Designing a minibinder for a Rhipicephalus salivary lipocalin

The target is a putative group I salivary lipocalin from Rhipicephalus ticks. The site lies mainly on its strands, where hydrophobic side chains sit among polar and charged ones, and extends onto nearby loops.

Target sequence: MCNLKVLYFMGIIVLINGISLDNLKSALTTHRQKFWTRFRSFNVATKGHKHECIYAEVRPMSAHEYIYLQHYEVASKWHSNLFYATVLPPRKGGNGPIMRVSSKRGAQGVDYMLLFWDATEHCALFTRIYKGQRHCEMHVWQDHVAGHVPRCQLAYKAFCSGLQEFPIYTRQCRP

Starting binder, 64 residues: KKFTARQLALLRFLIRLFNDDDDDDSSSSSDDDDDDRFTLNFLKRLVRKKFKSDDDDDDALDNL

In silico complex, binder last:
Amino acid sequence: MCNLKVLYFMGIIVLINGISLDNLKSALTTHRQKFWTRFRSFNVATKGHKHECIYAEVRPMSAHEYIYLQHYEVASKWHSNLFYATVLPPRKGGNGPIMRVSSKRGAQGVDYMLLFWDATEHCALFTRIYKGQRHCEMHVWQDHVAGHVPRCQLAYKAFCSGLQEFPIYTRQCRP
Amino acid sequence: KKFTARQLALLRFLIRLFNDDDDDDSSSSSDDDDDDRFTLNFLKRLVRKKFKSDDDDDDALDNL
Repeated sequence: MCNLKVLYFMGIIVLINGISLDNLKSALTTHRQKFWTRFRSFNVATKGHKHECIYAEVRPMSAHEYIYLQHYEVASKWHSNLFYATVLPPRKGGNGPIMRVSSKRGAQGVDYMLLFWDATEHCALFTRIYKGQRHCEMHVWQDHVAGHVPRCQLAYKAFCSGLQEFPIYTRQCRP
Repeated sequence: KKFTARQLALLRFLIRLFNDDDDDDSSSSSDDDDDDRFTLNFLKRLVRKKFKSDDDDDDALDNL
């Protein structure tokens, strides 16, 4: 039988120490750039057309609230949705802090748990529930979105094992 | 079309937040391709869309 205490001690201590509310705030503080969805484990479609070139413009409102202005392309037309993001500490028993994106300030919405943030590659790995199932999204800031993000890719393989990767950003995305 | 008081308050807030006019123009980017699309007309459409119907507040979340 494997020594689960050794793996638990090494793996869980690294995870607990590496992802904090301050890490999430740091991931969201690069203002005036587009925060792209590079790829994710699911697609959203409107009338049979996939949503592509998805990004957000994020602006702080207060210590824990942000404007989250989403943009995306469907059938060669751009759309925008104004959302609000609230950052929350990890849930009891949870592994990472939460970015709660809602349509109204203070309302319930979609919870994105930050699993990994790389300050050098400018990429963030989130997990969320979509249509009742756990999914993952890799978000990358504009200044790195077209490049290689090997550490974040390894994190995706580690945290999101068995989930697909559907490209959302391509070099053809021109907002 | 006229904006309600609530829509005007949101519009004024978004104008301040996205169109920071603290532009010292000392080395501001001269020719940029990043048209932020935060023109007054865009922000007006965004605000109207936000309150277009009687507050169906969760439909847009399906697009996340």

All structures and binding effects here come from computation, and none has been measured. Each variant mutates the current lead, initially the starting binder, and is compared with it.

Q: Categorise F38K/F42Q/D58Y: is it predicted to be affinity-enhancing, affinity-reducing or affinity-neutral?

A: Strongly affinity-reducing, by prediction. The binder's loop residue F38 rests against target E57 and L69, F42 in helix 2 meets target S80, and D58 in helix 3 grazes target S103. The variant cannot be placed reliably. Losing aromatic surface may matter, but no mutation is isolated.

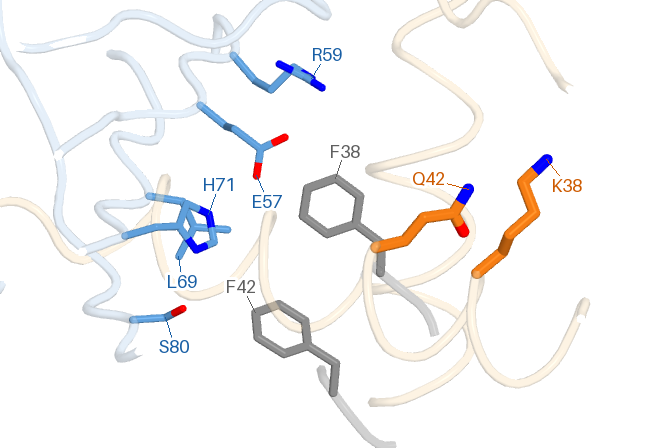
F38K/F42Q overlaid on the earlier pose near target E57, L69 and S80, with old side chains gray, new ones orange and target residues blue. Each close-up shows one of several predicted models, with close polar atoms joined by dashes; the discussion ignores those that don't recur across predictions.

Q: Assume N63L were introduced. Is binding to the target predicted to drop?

A: Yes, it is predicted to drop sharply. Binder N63, in helix 3, nestles against target H51 and Y72, and its backbone hydrogen-bonds to target Q70. With leucine the binding mode is uncertain, suggesting that these polar surroundings disfavor a greasy side chain.

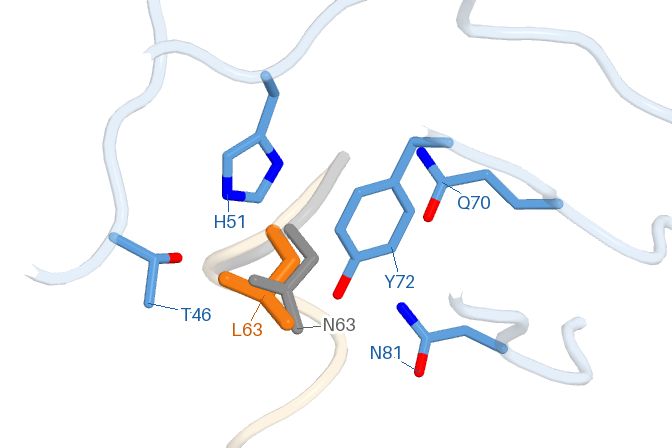
N63L beside target H51, Q70 and Y72.

Q: Does F38Y reduce the binder's predicted affinity for the target?

A: Yes, predicted affinity seems to decrease. Tyrosine adds only a hydroxyl to the ring that lies against target E57 and L69, yet no dependable placement emerges. Perhaps the hydroxyl is poorly accommodated in this version of the binder.

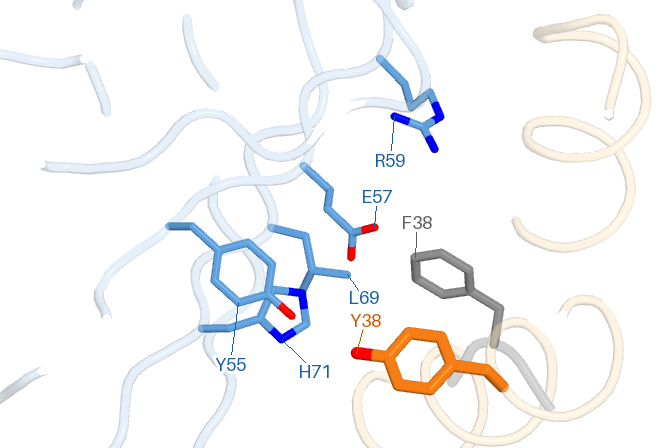
F38Y overlaid on the earlier pose near target E57, L69 and H71.

Q: Categorise K50T/D55R/L64A: does it enhance, reduce or preserve predicted affinity?

A: It greatly reduces predicted affinity. Binder K50, in helix 2, hydrogen-bonds to the target backbone at L82 and S103, while D55 in helix 3 has no lasting contact. The terminal L64 sits against target F83, V101 and V110. The variant's position is unresolved. Shortening K50 or L64 could plausibly be responsible.

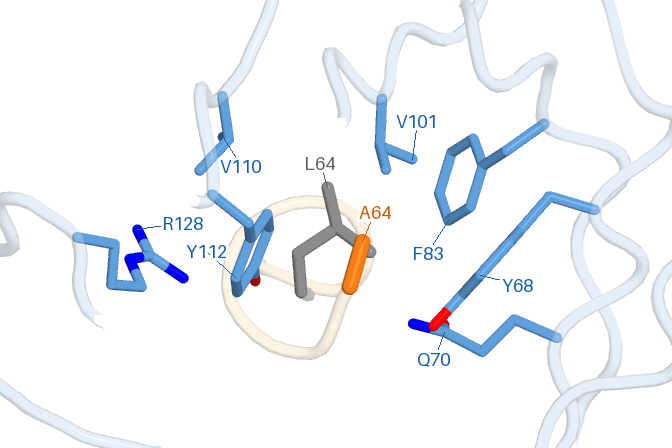
L64A near target F83, V101, V110 and R128.

Q: Assume D57G were introduced. Is binding predicted to drop?

A: Yes, a drop is predicted. Glycine keeps this helix 3 residue's backbone hydrogen bond to target S103 but loses the aspartate's contact with target K104. Binder K49 also loses its bond to target N81. Removing a negative charge near a lysine, or loosening the helix, could explain the cost.

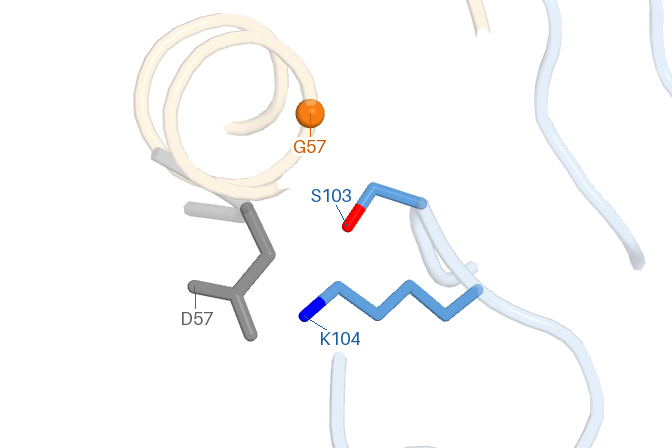
D57G beside target S103 and K104.

Q: Does D36E/K50P/D55L reduce predicted affinity?

A: Yes, it seems to fall in the prediction, and the variant has no clear binding mode. Binder D36, in a loop, and D55 have no stable contacts to lose. Proline cannot reproduce K50's bonds to target L82 and S103 and may distort helix 2, making it a suspect, though an unproven one.

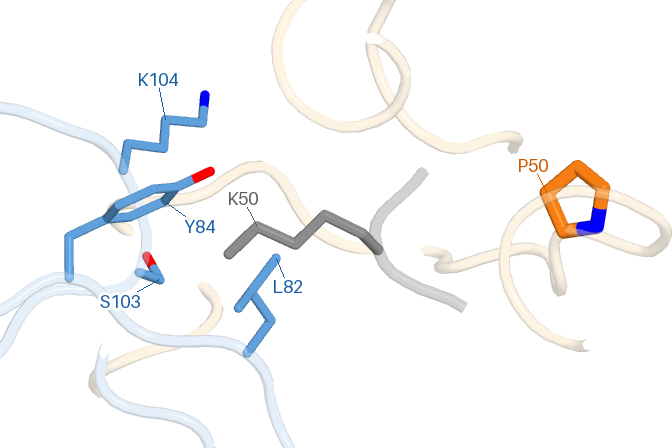
K50P overlaid on the earlier pose near target L82 and S103.

Q: Categorise K49H: is it predicted to be affinity-enhancing, affinity-reducing or affinity-neutral?

A: It is predicted to be strongly affinity-reducing. From helix 2, binder K49 hydrogen-bonds to target N81 and the backbone of target S80. The histidine variant cannot be positioned with confidence. Its shorter, usually uncharged side chain probably cannot stand in for lysine's long reach.

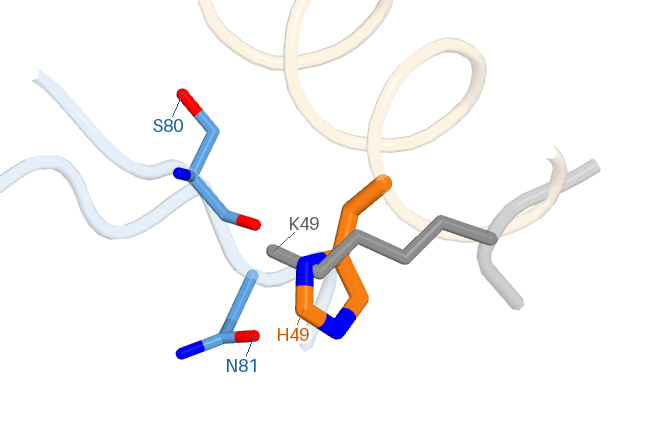
K49H overlaid on the earlier pose near target S80 and N81.

Q: Assume D57S were introduced. Is binding predicted to drop?

A: Yes, it is predicted to drop. Serine replaces the aspartate beside target S103 and K104, and the modelled complex becomes uncertain. Like glycine, it is uncharged and favors helices only weakly, so the same explanations may apply.

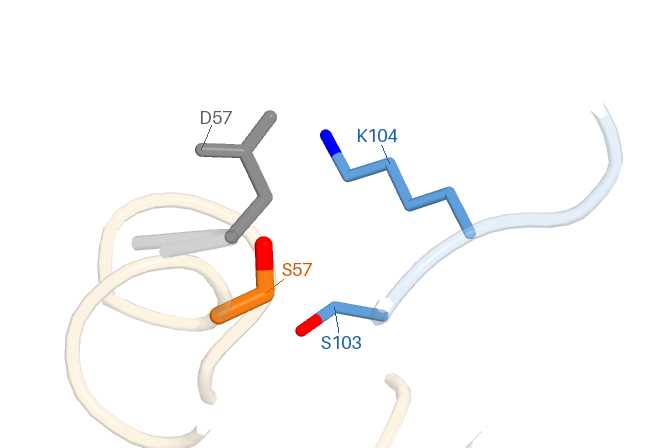
D57S beside target S103 and K104.

Q: Does L43F reduce predicted affinity?

A: No, predicted affinity seems to increase, and this variant becomes the current lead. Neither residue at this helix 2 position holds a contact with the target. Binder F42 gains contact with target L69 as F38 loses it, and binder D57 loses its backbone bond to target S103. These changes do not clearly explain the gain, which may come from packing within the binder.

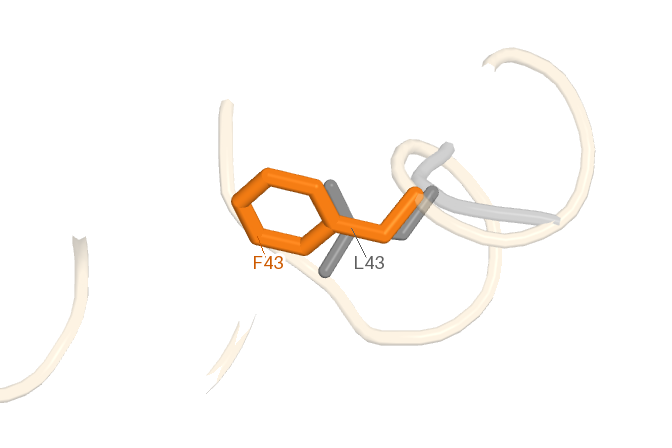
L43F, with no target residue close enough to draw.

Q: Categorise N63S: does it enhance, reduce or preserve predicted affinity?

A: It sharply reduces predicted affinity. Serine keeps the backbone bond to target Q70 and adds bonds to target Q70 and N81, but gives up asparagine's contact with target H51 and its hydrogen bond to target Y72 in this lead. In helix 1, binder F13 and L14 lose target I67, and F13 also loses target M61. That distant hydrophobic loss may outweigh the local gains.

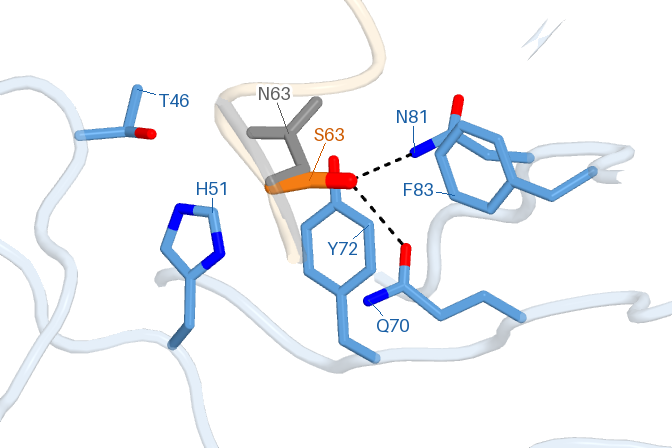
N63S among target H51, Q70, Y72 and N81.

Q: Assume F38Y/R45K/N63S were introduced. Is binding predicted to drop?

A: Yes, a large drop is predicted. Binder K45, in helix 2, forms a salt bridge with target E57 that arginine did not, and S63 again bonds to target Q70 and N81. However, the binder shifts: Y38 loses hold of target E57, and binder L14 and L17 lose target L82 and I67, respectively. The new polar contacts apparently cannot compensate.

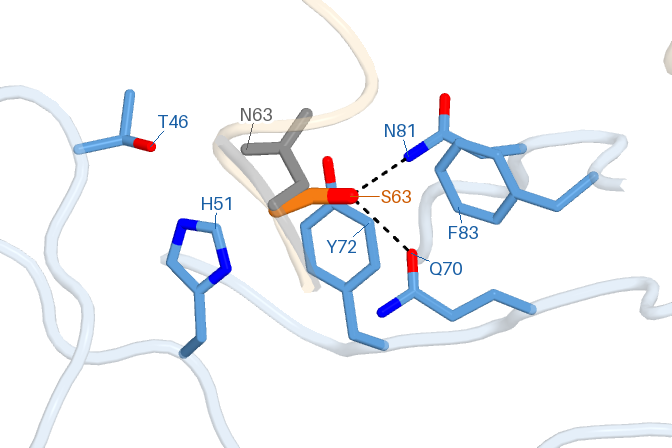
N63S near target Q70, Y72 and N81.

Q: Does D32M/F38Y/D57G reduce predicted affinity?

A: Yes, predicted affinity seems to decrease greatly. Binder D32 is a loop residue with no regular partner, F38 touches target E57, and D57 touches target S103. The variant has no trustworthy placement. F38Y and D57G were each unfavorable in the starting binder, but their shares here are unknown.

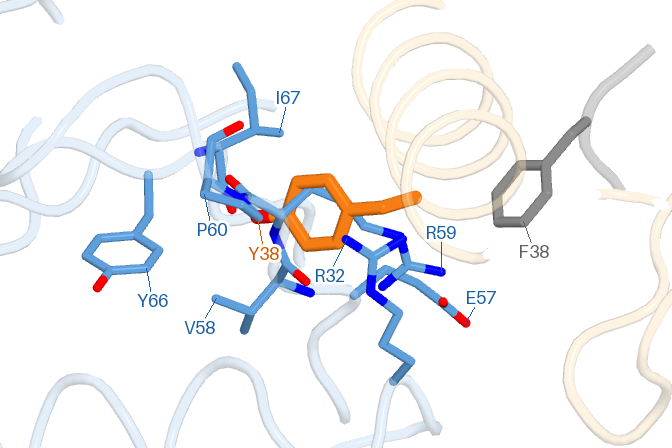
F38Y overlaid on the earlier pose near target E57, R59 and I67.

Q: Categorise L17G: is it predicted to be affinity-enhancing, affinity-reducing or affinity-neutral?

A: Strongly affinity-reducing, by prediction. Binder L17, in helix 1, lies against target R59 and I67. Glycine removes that side chain, leaving the binding mode unresolved. Both lost hydrophobic contact and a floppier helix are plausible causes.

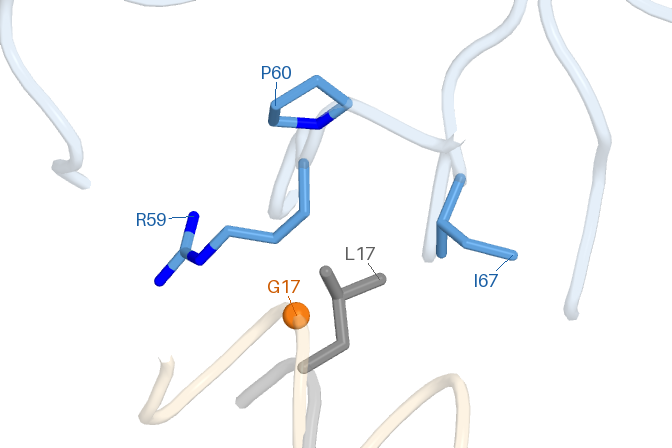
L17G overlaid on the earlier pose near target R59, P60 and I67.

Q: Assume D20G/D34A/F38Y were introduced. Is binding predicted to drop?

A: No, it is predicted to rise, and this variant, retaining L43F, becomes the current lead. Where F38 contacted only target E57, Y38 lies against target E57, L69 and H71 and hydrogen-bonds to E57 and H71. The loop aspartates had no persistent contacts; binder G20 just brushes target R32, and A34 stays unengaged. Given tyrosine's earlier results, the altered loop may help it settle, though credit cannot be divided.

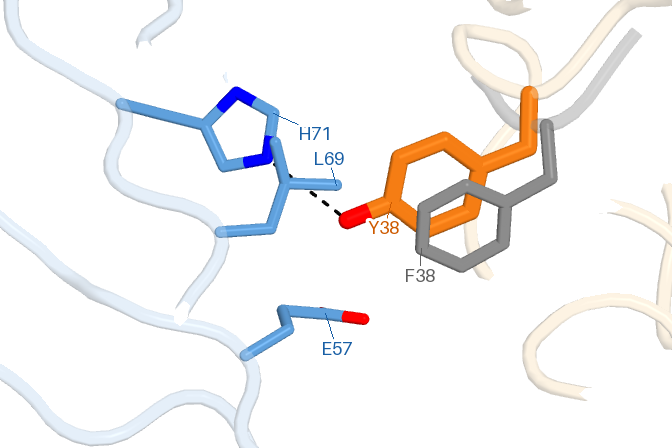
F38Y beside target E57, L69 and H71.

Q: Does S27D/L40R/N63S reduce predicted affinity?

A: No, predicted affinity seems about steady, and the current lead stays. Binder positions 27, in a loop, and 40, in helix 2, remain unengaged. S63 trades contact with target H51 and the bond to target Y72 for bonds to target Q70 and N81, perhaps an even exchange. Binder Y38 loses target L69 without evident cost.

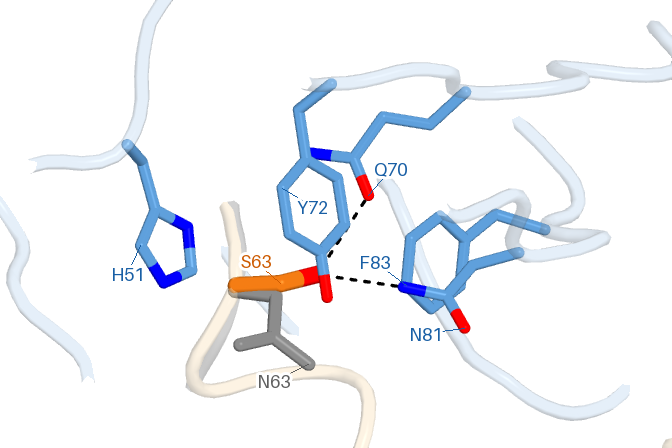
N63S among target H51, Q70, Y72 and N81.

Q: Categorise D31P/D32M/N63S: does it enhance, reduce or preserve predicted affinity?

A: It greatly reduces predicted affinity. Neither binder loop aspartate has a lasting target contact, while N63 engages target H51, Q70 and Y72. The variant cannot be placed reliably. Contacts do not explain why, although proline and methionine could reshape the loop.

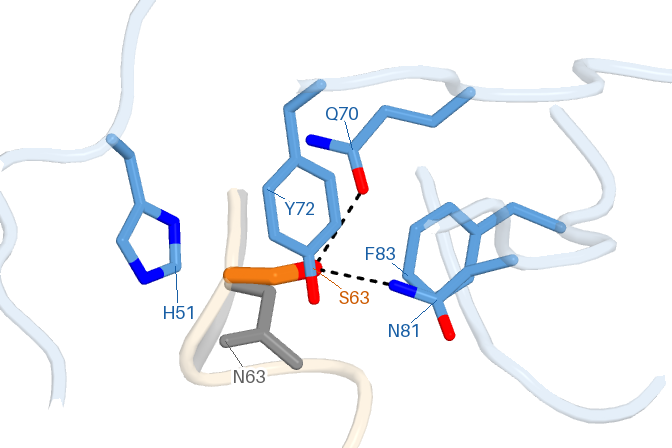
N63S near target H51, Q70 and Y72.

Q: Assume N63S alone were introduced into the current lead. Is binding predicted to drop?

A: No, it is predicted to stay about level, so the lead is unchanged. Serine makes the same trade, bonding to target Q70 and N81, but this time helix 1 keeps its contacts, which may explain the tolerance. The result also suggests that D31P/D32M contributed to the preceding variant's loss.

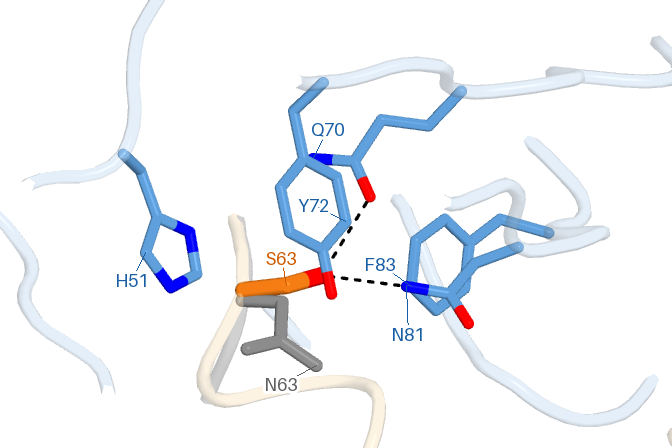
N63S beside target Q70, Y72 and N81.

The best design overall carries D20G/D34A/F38Y/L43F. Its interface is modelled with confidence, and it is predicted to bind far better than the starting binder.

Final sequence: KKFTARQLALLRFLIRLFNGDDDDDSSSSSDDDADDRYTLNFFKRLVRKKFKSDDDDDDALDNL

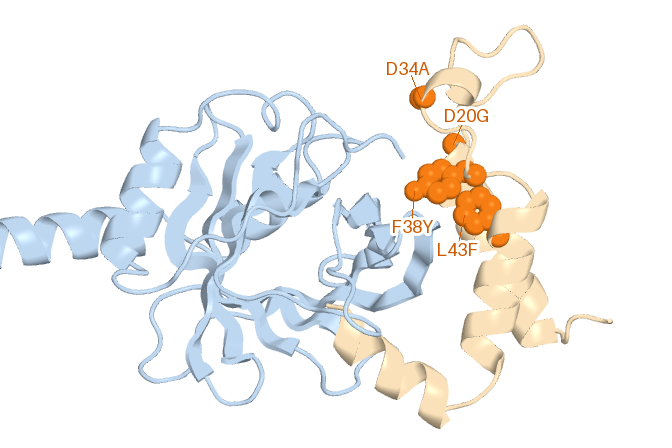
The final complex, with the target pale blue, the binder pale orange and side chains that differ from the start as orange spheres.

The predictions favor hydrophobic side chains at binder F13, L14, L17 and F18, covering target I67 and its neighbors. Binder F42 and L46 cover target L69 and S80, while A60, L61 and L64 gather around target F83. Of these positions, only L17 is tested alone.

Between the hydrophobic patches, the predictions favor lysines at binder 49 and 50, reaching the target backbone, and aspartate at 57, near the target loop where binder D54 pairs with K104. Position 63 suits a small polar residue, with asparagine more dependable than serine. Phenylalanine at 43 is favored without engaging the target, and tyrosine at 38, bonding to target E57 and H71, is favored only in the combination with L43F, D20G and D34A.

The predictions argue against glycine at binder 17, histidine at 49, glycine or serine at 57, leucine at 63, and new polar contacts that come at the expense of helix 1's hydrophobic packing.